Engineer: The target is the AraC effector-binding domain-containing protein from Enterococcus, possibly just one domain of it. The site spans a helix face, neighboring strands and acidic loops.

Target sequence: MHFEQIVKPEQWILSQSFTVKVEEIPQVIGPTFMKLGGFIQEQGIQILSTPFVSYKNMDESGGVDETSVKMEVGFPVAEEVKNASTIASDSYFLPSYKALSYLYVGRYEEMTDPYFAMLDEIKRIGGKFIGTSYEYYLSDEEIPAEQQETIMELVYE

Starting 64-residue minibinder: MPLSEAGRFIAKFLRFFRVFLEALAEDPNVDPEGLFREFFPDEDVEVYRPFLYSIVRGHRRRRR

A model of the two together, with the target as the first chain:
């Protein structure tokens, strides 16, 4: 596996955050993504990259509290979306951060081993994982599951 | 594996977005709710209805 130490540049974000049980993720992810995507299309908002999901309170082993998953669904955008509150969403300036980055190619169900390897690499380089991850989704469903591309970022200091 | 649900849903919605925008470009009379049901037979279309029509409005605005 090829891991890259990156410094992610600061960016504007359009997103919604929520805390849910893991079994509730299917009920919130679809409506939230379509709400944001529909708003982006309607307003003509310039996006900078793919949609992402961020997990905010991962433990040191890469696990989450399945009864209380803290997550964010969003898009990097070119500038502040000042009317995001009209759709119960937020737009904010995300400061620069250090991350270990990995281009994962494979099934979403098989991402656990990459997470473990990335956490080990952070330890090996002397970093401390701070419990925040980002997943940027580069593929749509037309791509076979074992060939889908996801950029994984684990934030560390 | 609880976090894998997000990726699978996002991939399906990304494809729907692309197909929907392409369909609107070819036929402005496309049925948004019918197309949505075709992609997501197990989802409640009423939850998504306002967002589907946000996409239609954005497409029409850009065509003017």

Analyst: All structures and binding outcomes here come from computation, not measurement. The binder engages through its first and third helices.

Engineer: What about changing binder arginine 8 to methionine and arginine 62 to lysine? Arg8 forms a salt bridge with target Glu109, while Arg62 grazes target Gln41 and Gly44.

Analyst: This mutant ranks lower than the parent sequence, our best design so far. Met8 rests against target Tyr108, and Lys62 remains peripheral. Losing the charge pair may matter, though neither substitution is tested alone.

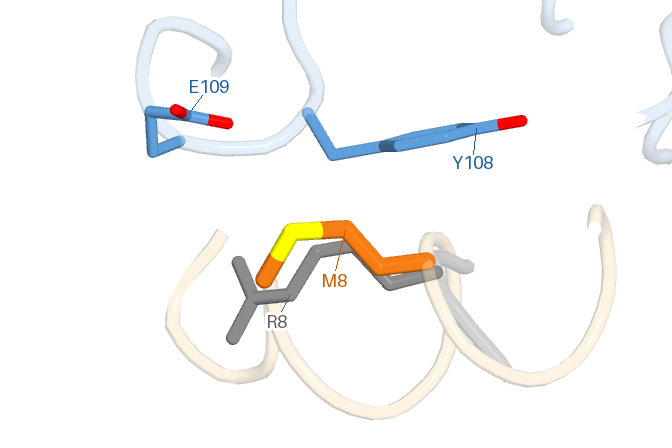
Arginine 8 to methionine near target Tyr108 and Glu109, with the old side chain gray, the new orange and target residues blue. Each close-up shows one of several predicted models, with close polar atoms joined by dashes; the text counts only contacts that most of the models share.

Engineer: And alanine 11 to histidine with phenylalanine 13 to tyrosine? Ala11 touches target Asp140 and shares a backbone hydrogen bond with Glu141. Phe13 covers target Gly30, Phe33 and Met34.

Analyst: Predicted binding is essentially unchanged, so neither is kept. His11 meets target Tyr137 and Gln148 and hydrogen-bonds to the Ser139 backbone, while Tyr13 preserves the ring's contacts. Arg8 loses its salt bridge, so gains and losses may cancel.

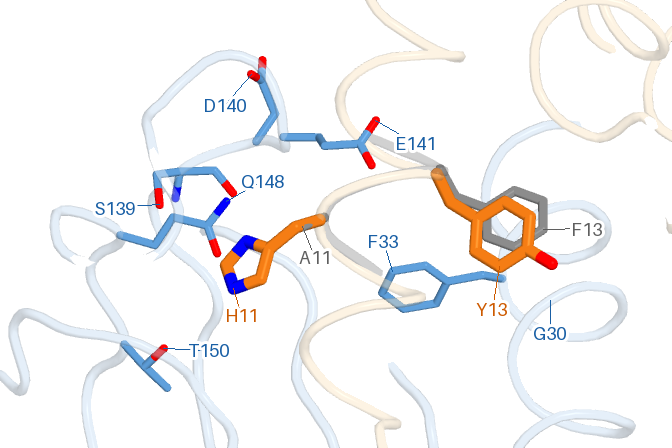
Alanine 11 to histidine and phenylalanine 13 to tyrosine, with target Gly30, Phe33, Ser139 and Gln148.

Engineer: Arginine 57 to tyrosine with arginine 61 to asparagine? Arg57 pairs with target Glu42, whose backbone hydrogen-bonds to Arg61.

Analyst: The pair is predicted to impair binding. Tyr57 touches Glu42 without a complementary charge, Asn61 makes no lasting contact, and binder Ser54 loses its hydrogen bond there. That glutamate probably favors long, positive partners.

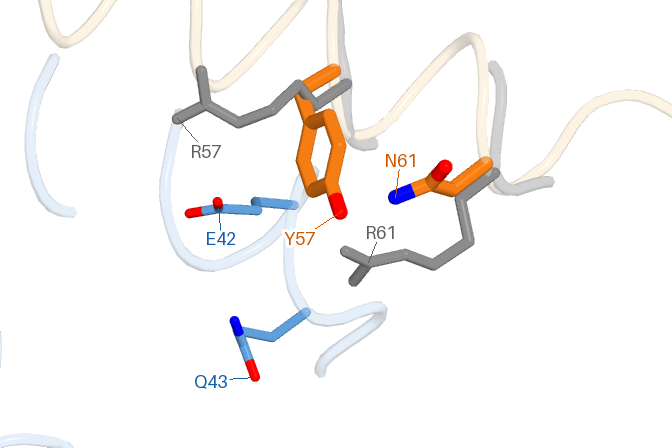
Arginine 57 to tyrosine and arginine 61 to asparagine beside target Glu42 and Gln43.

Engineer: Phenylalanine 13 to methionine with leucine 21 to glutamine? Phe13 lies on the target helix, and Leu21 against target Gln41.

Analyst: This mutant is predicted to bind more weakly. Gln21 hydrogen-bonds to Gln41, but Met13 retains only target Met34. A flexible chain may cover the flat patch at Gly30 less well than a ring.

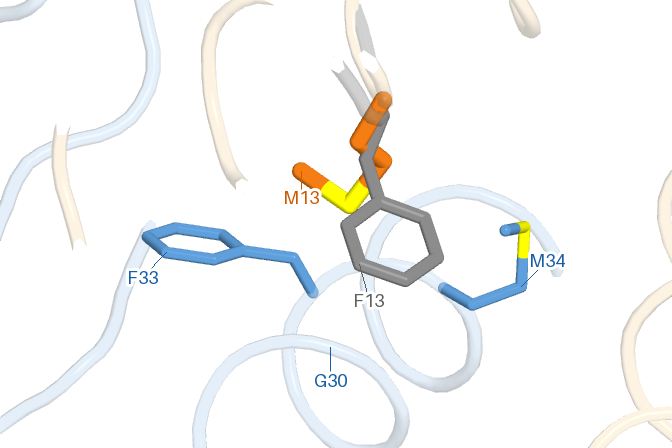
Phenylalanine 13 to methionine near target Gly30, Phe33 and Met34.

Engineer: Arginine 18 to tyrosine with arginine 57 to methionine? Arg18 bridges to target Asp140 and Glu142, and Arg57 to Glu42.

Analyst: That is computed to be unfavorable. Tyr18 merely touches Asp140, and Met57 has no stable partner. Removing positive charge from both acidic areas is the likely cost.

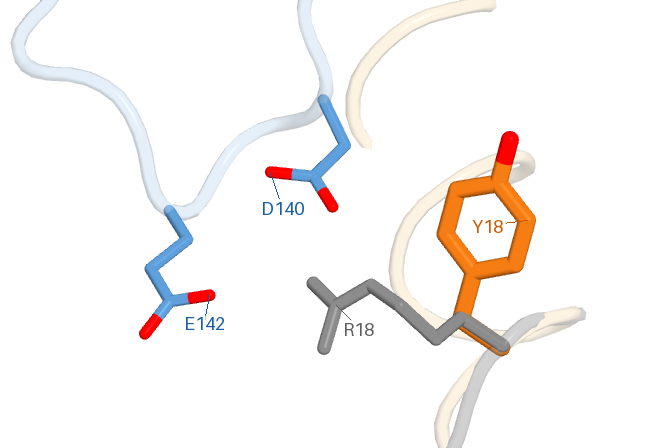
Arginine 18 to tyrosine beside target Asp140 and Glu142.

Engineer: What about arginine 8 to glutamate alone, replacing the partner of target Glu109?

Analyst: It is expected to reduce affinity sharply. Glu8 puts a negative charge close to Glu109, and binder Phe9 loses target Pro26 and Ile29. Repulsion probably unsettles this end of the helix.

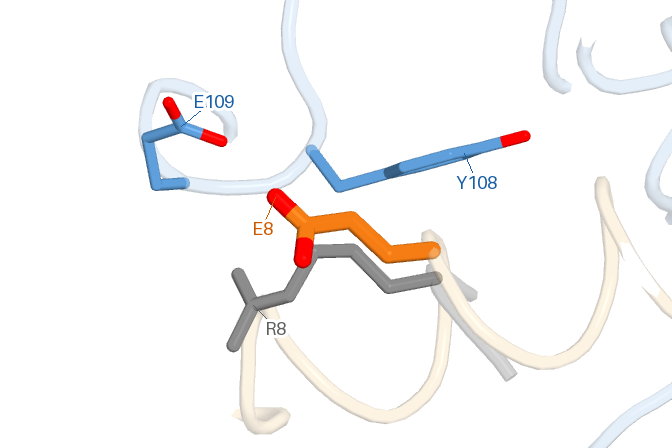
Arginine 8 to glutamate near target Tyr108 and Glu109.

Engineer: Leucine 14 to tyrosine with phenylalanine 51 to leucine? Leu14 sits against target Phe33, Pro51 and Asp140, and Phe51 against target Pro31, Met34 and Lys35.

Analyst: The mutant ranks far lower, and its placement is too uncertain to read contacts. Crowding at 14 or losing the ring at 51 could be responsible.

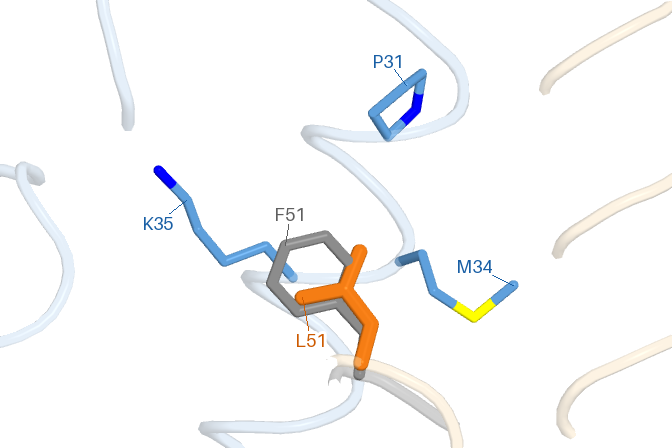
Phenylalanine 51 to leucine with target Pro31, Met34 and Lys35.

Engineer: Serine 4 to glycine? Ser4 touches target Tyr108.

Analyst: This is predicted to improve binding and joins the parent sequence. Gly4 only brushes target Tyr108, Met111 and Glu135. No added contact explains the gain, though dropping the side chain may relieve a tight fit.

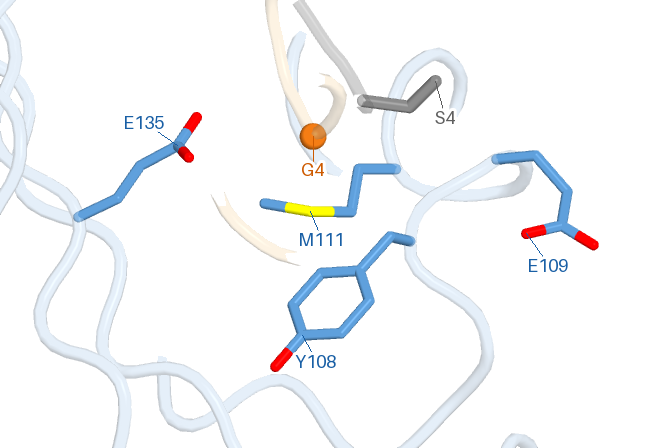
Serine 4 to glycine among target Tyr108, Glu109, Met111 and Glu135.

Engineer: Phenylalanine 17 to histidine? The ring lies over target Met34 and Gly37.

Analyst: Affinity is expected to fall. His17 just skims target Gly37 and Gln41. Glycine leaves the helix surface open, which probably suits a larger, less polar ring.

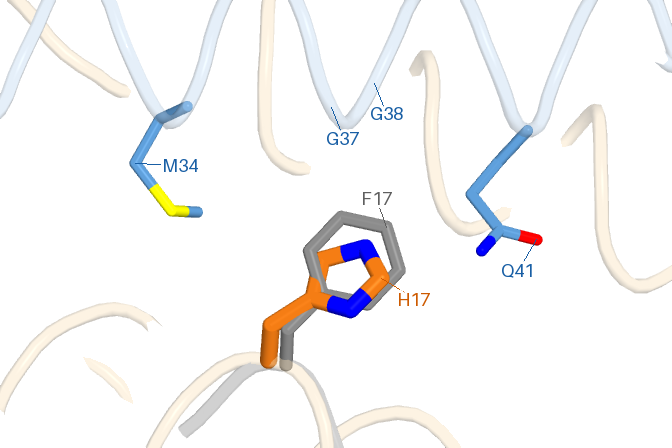
Phenylalanine 17 to histidine near target Met34, Gly37, Gly38 and Gln41.

Engineer: Glycine 4 to methionine with glycine 58 to aspartate? Gly4 lies near target Tyr108, Met111 and Glu135, and Gly58 near target Gln41 and Glu42, both making little contact.

Analyst: The combination is computed to be strongly unfavorable, with no reliable bound arrangement. Met4 may not fit, and Asp58 may repel Glu42, but their effects cannot be separated.

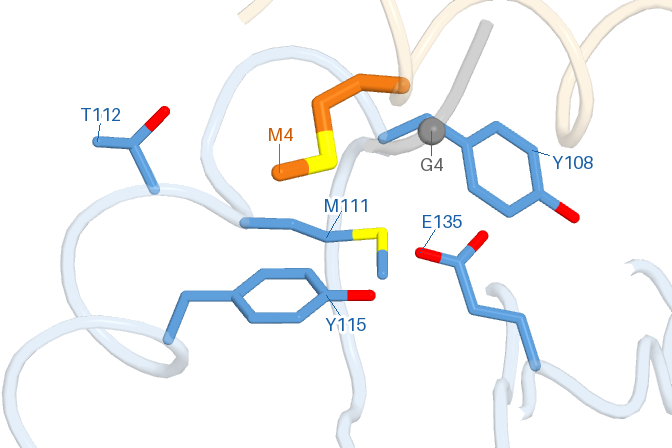
Glycine 4 to methionine among target Tyr108, Met111, Tyr115 and Glu135.

Engineer: Lysine 12 to valine with phenylalanine 13 to leucine? Lys12 pairs with target Glu141, and Phe13 covers target Gly30, Phe33 and Met34.

Analyst: Much weaker binding is predicted, and the docking is uncertain. Losing the ring again may contribute, but valine also removes a charge and tends to destabilize helices.

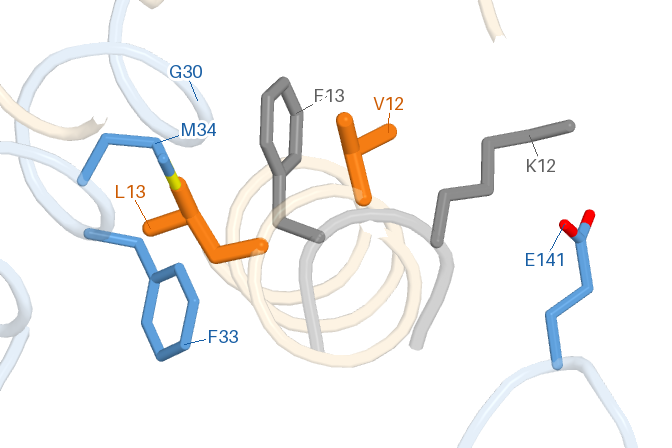
Lysine 12 to valine and phenylalanine 13 to leucine, overlaid on the parent's pose, with target Gly30, Phe33, Met34 and Glu141.

Engineer: Phenylalanine 51 to tyrosine with leucine 52 to glutamine? Phe51 meets target Pro31, Met34 and Lys35, while Leu52 grazes Met34.

Analyst: This is predicted to impair binding severely, leaving no trustworthy contacts to inspect. Leu52 might support the binder's own fold, but this pair cannot establish the cause.

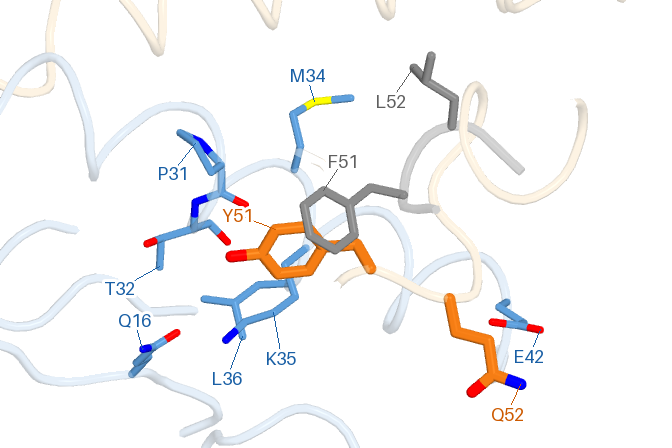
Phenylalanine 51 to tyrosine and leucine 52 to glutamine, overlaid on the parent's pose, near target Pro31, Met34 and Lys35.

Engineer: Arginine 15 to glutamine with arginine 61 to valine? Arg15 lies along target Asp140, Glu141 and Glu142. Arg61 now has both a salt bridge and a hydrogen bond to target Glu42.

Analyst: It ranks lower. Gln15 no longer reaches Glu142, and Val61 loses hold of the target. Reduced loop coverage or the broken Glu42 links could explain it.

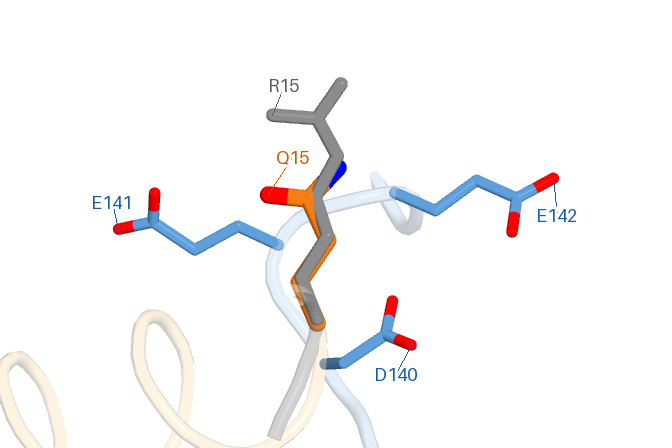
Arginine 15 to glutamine beside target Asp140, Glu141 and Glu142.

Engineer: Leucine 14 to phenylalanine alone, at the contact with target Phe33, Pro51 and Asp140?

Analyst: The substitution is expected to reduce affinity. Phe14 keeps the same neighbors, so contacts don't explain the loss. Together with the Tyr14 mutant, it suggests that leucine fits better than a ring.

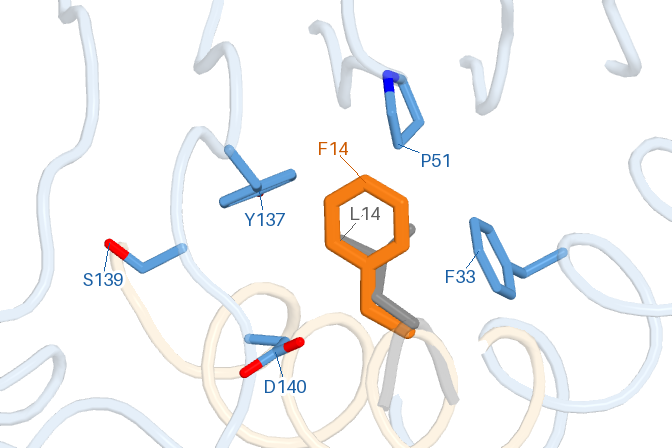
Leucine 14 to phenylalanine among target Phe33, Pro51, Tyr137 and Asp140.

Engineer: Arginine 15 to tyrosine with phenylalanine 51 to tyrosine? Arg15 follows the target's acidic loop from Asp140 to Glu142, and Phe51 touches target Pro31, Met34 and Lys35.

Analyst: This mutant is predicted to bind more tightly and becomes the parent sequence. Both tyrosines keep the previous partners, so the source of the gain is unclear. Position 15 may need coverage more than charge. Since Tyr51 is tolerated here, Gln52 looks the likelier cause of the earlier loss.

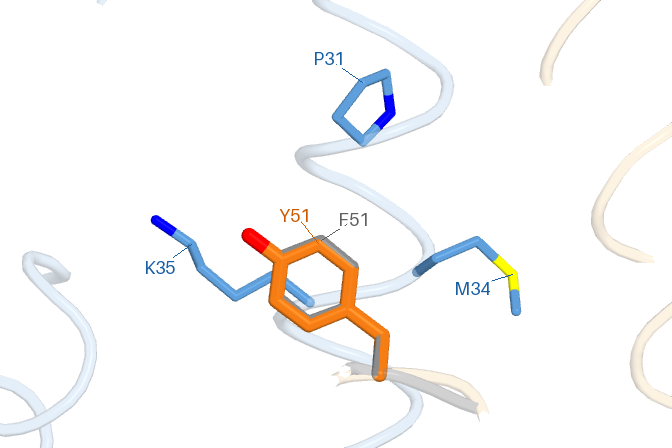
Phenylalanine 51 to tyrosine against target Pro31, Met34 and Lys35.

Engineer: Phenylalanine 9 to glutamine with isoleucine 10 to methionine? Phe9 touches target Pro26 and Ile29, and Ile10 touches target Ile29, Phe33 and Tyr137.

Analyst: These are expected to enhance affinity, and both are kept. Gln9 retains the same neighbors, while Met10 adds target Pro51. Binder Arg8 regains its Glu109 salt bridge, and Phe17 regains target Phe33. Methionine's reach may fill the hydrophobic space better, though the credit belongs to the pair.

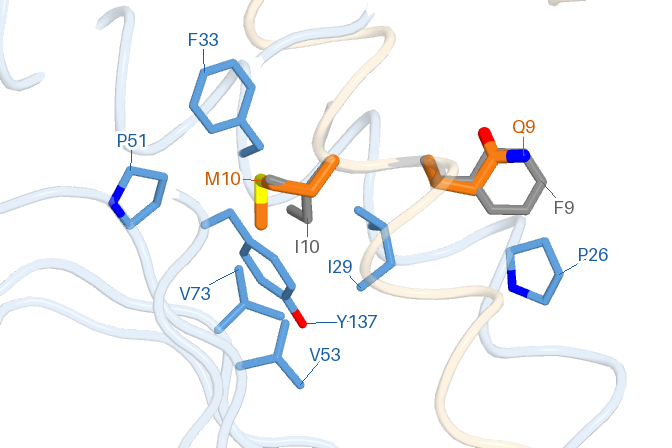
Phenylalanine 9 to glutamine and isoleucine 10 to methionine, with target Pro26, Ile29, Phe33, Pro51 and Tyr137.

Engineer: Which design comes out best?

Analyst: That mutant, carrying Gly4, Gln9, Met10, Tyr15 and Tyr51. It ranks far higher than the start, with a confidently predicted interface.

Final sequence: MPLGEAGRQMAKFLYFFRVFLEALAEDPNVDPEGLFREFFPDEDVEVYRPYLYSIVRGHRRRRR

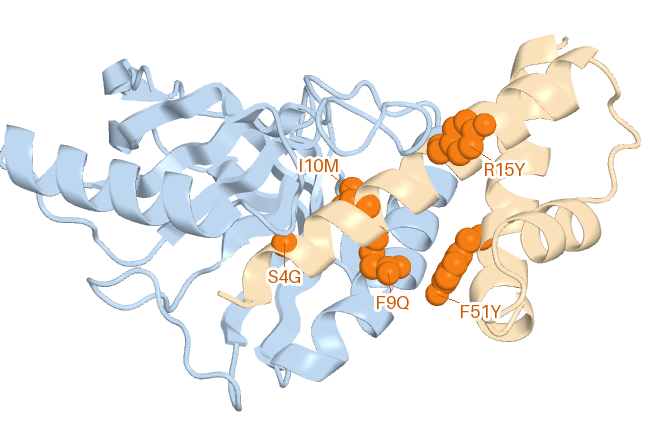
The final complex, with the target pale blue, the binder pale orange and side chains that differ from the start as orange spheres.

Engineer: What does this target want from a binder?

Analyst: The predictions favor aromatic rings at binder positions 13, 17 and 51, covering the target helix around Gly30, Met34 and Gly37. Near target Phe33 and Pro51, they favor Leu14 and, paired with Gln9, Met10. Glycine suits position 4, and Tyr15, introduced with Tyr51, lies along the acidic loop. Positive side chains are favored at binder 8 for target Glu109, at 18 for Asp140 and Glu142, and at 57 and 61 for Glu42, although much of that evidence comes from paired substitutions.

The clearest things to avoid are negative charge at 8, a ring at 14 and histidine at 17. Less certainly, the predictions disfavor bulk at 4, acid at 58, valine at 12, nonaromatic residues at 13 or 51, and glutamine at 52.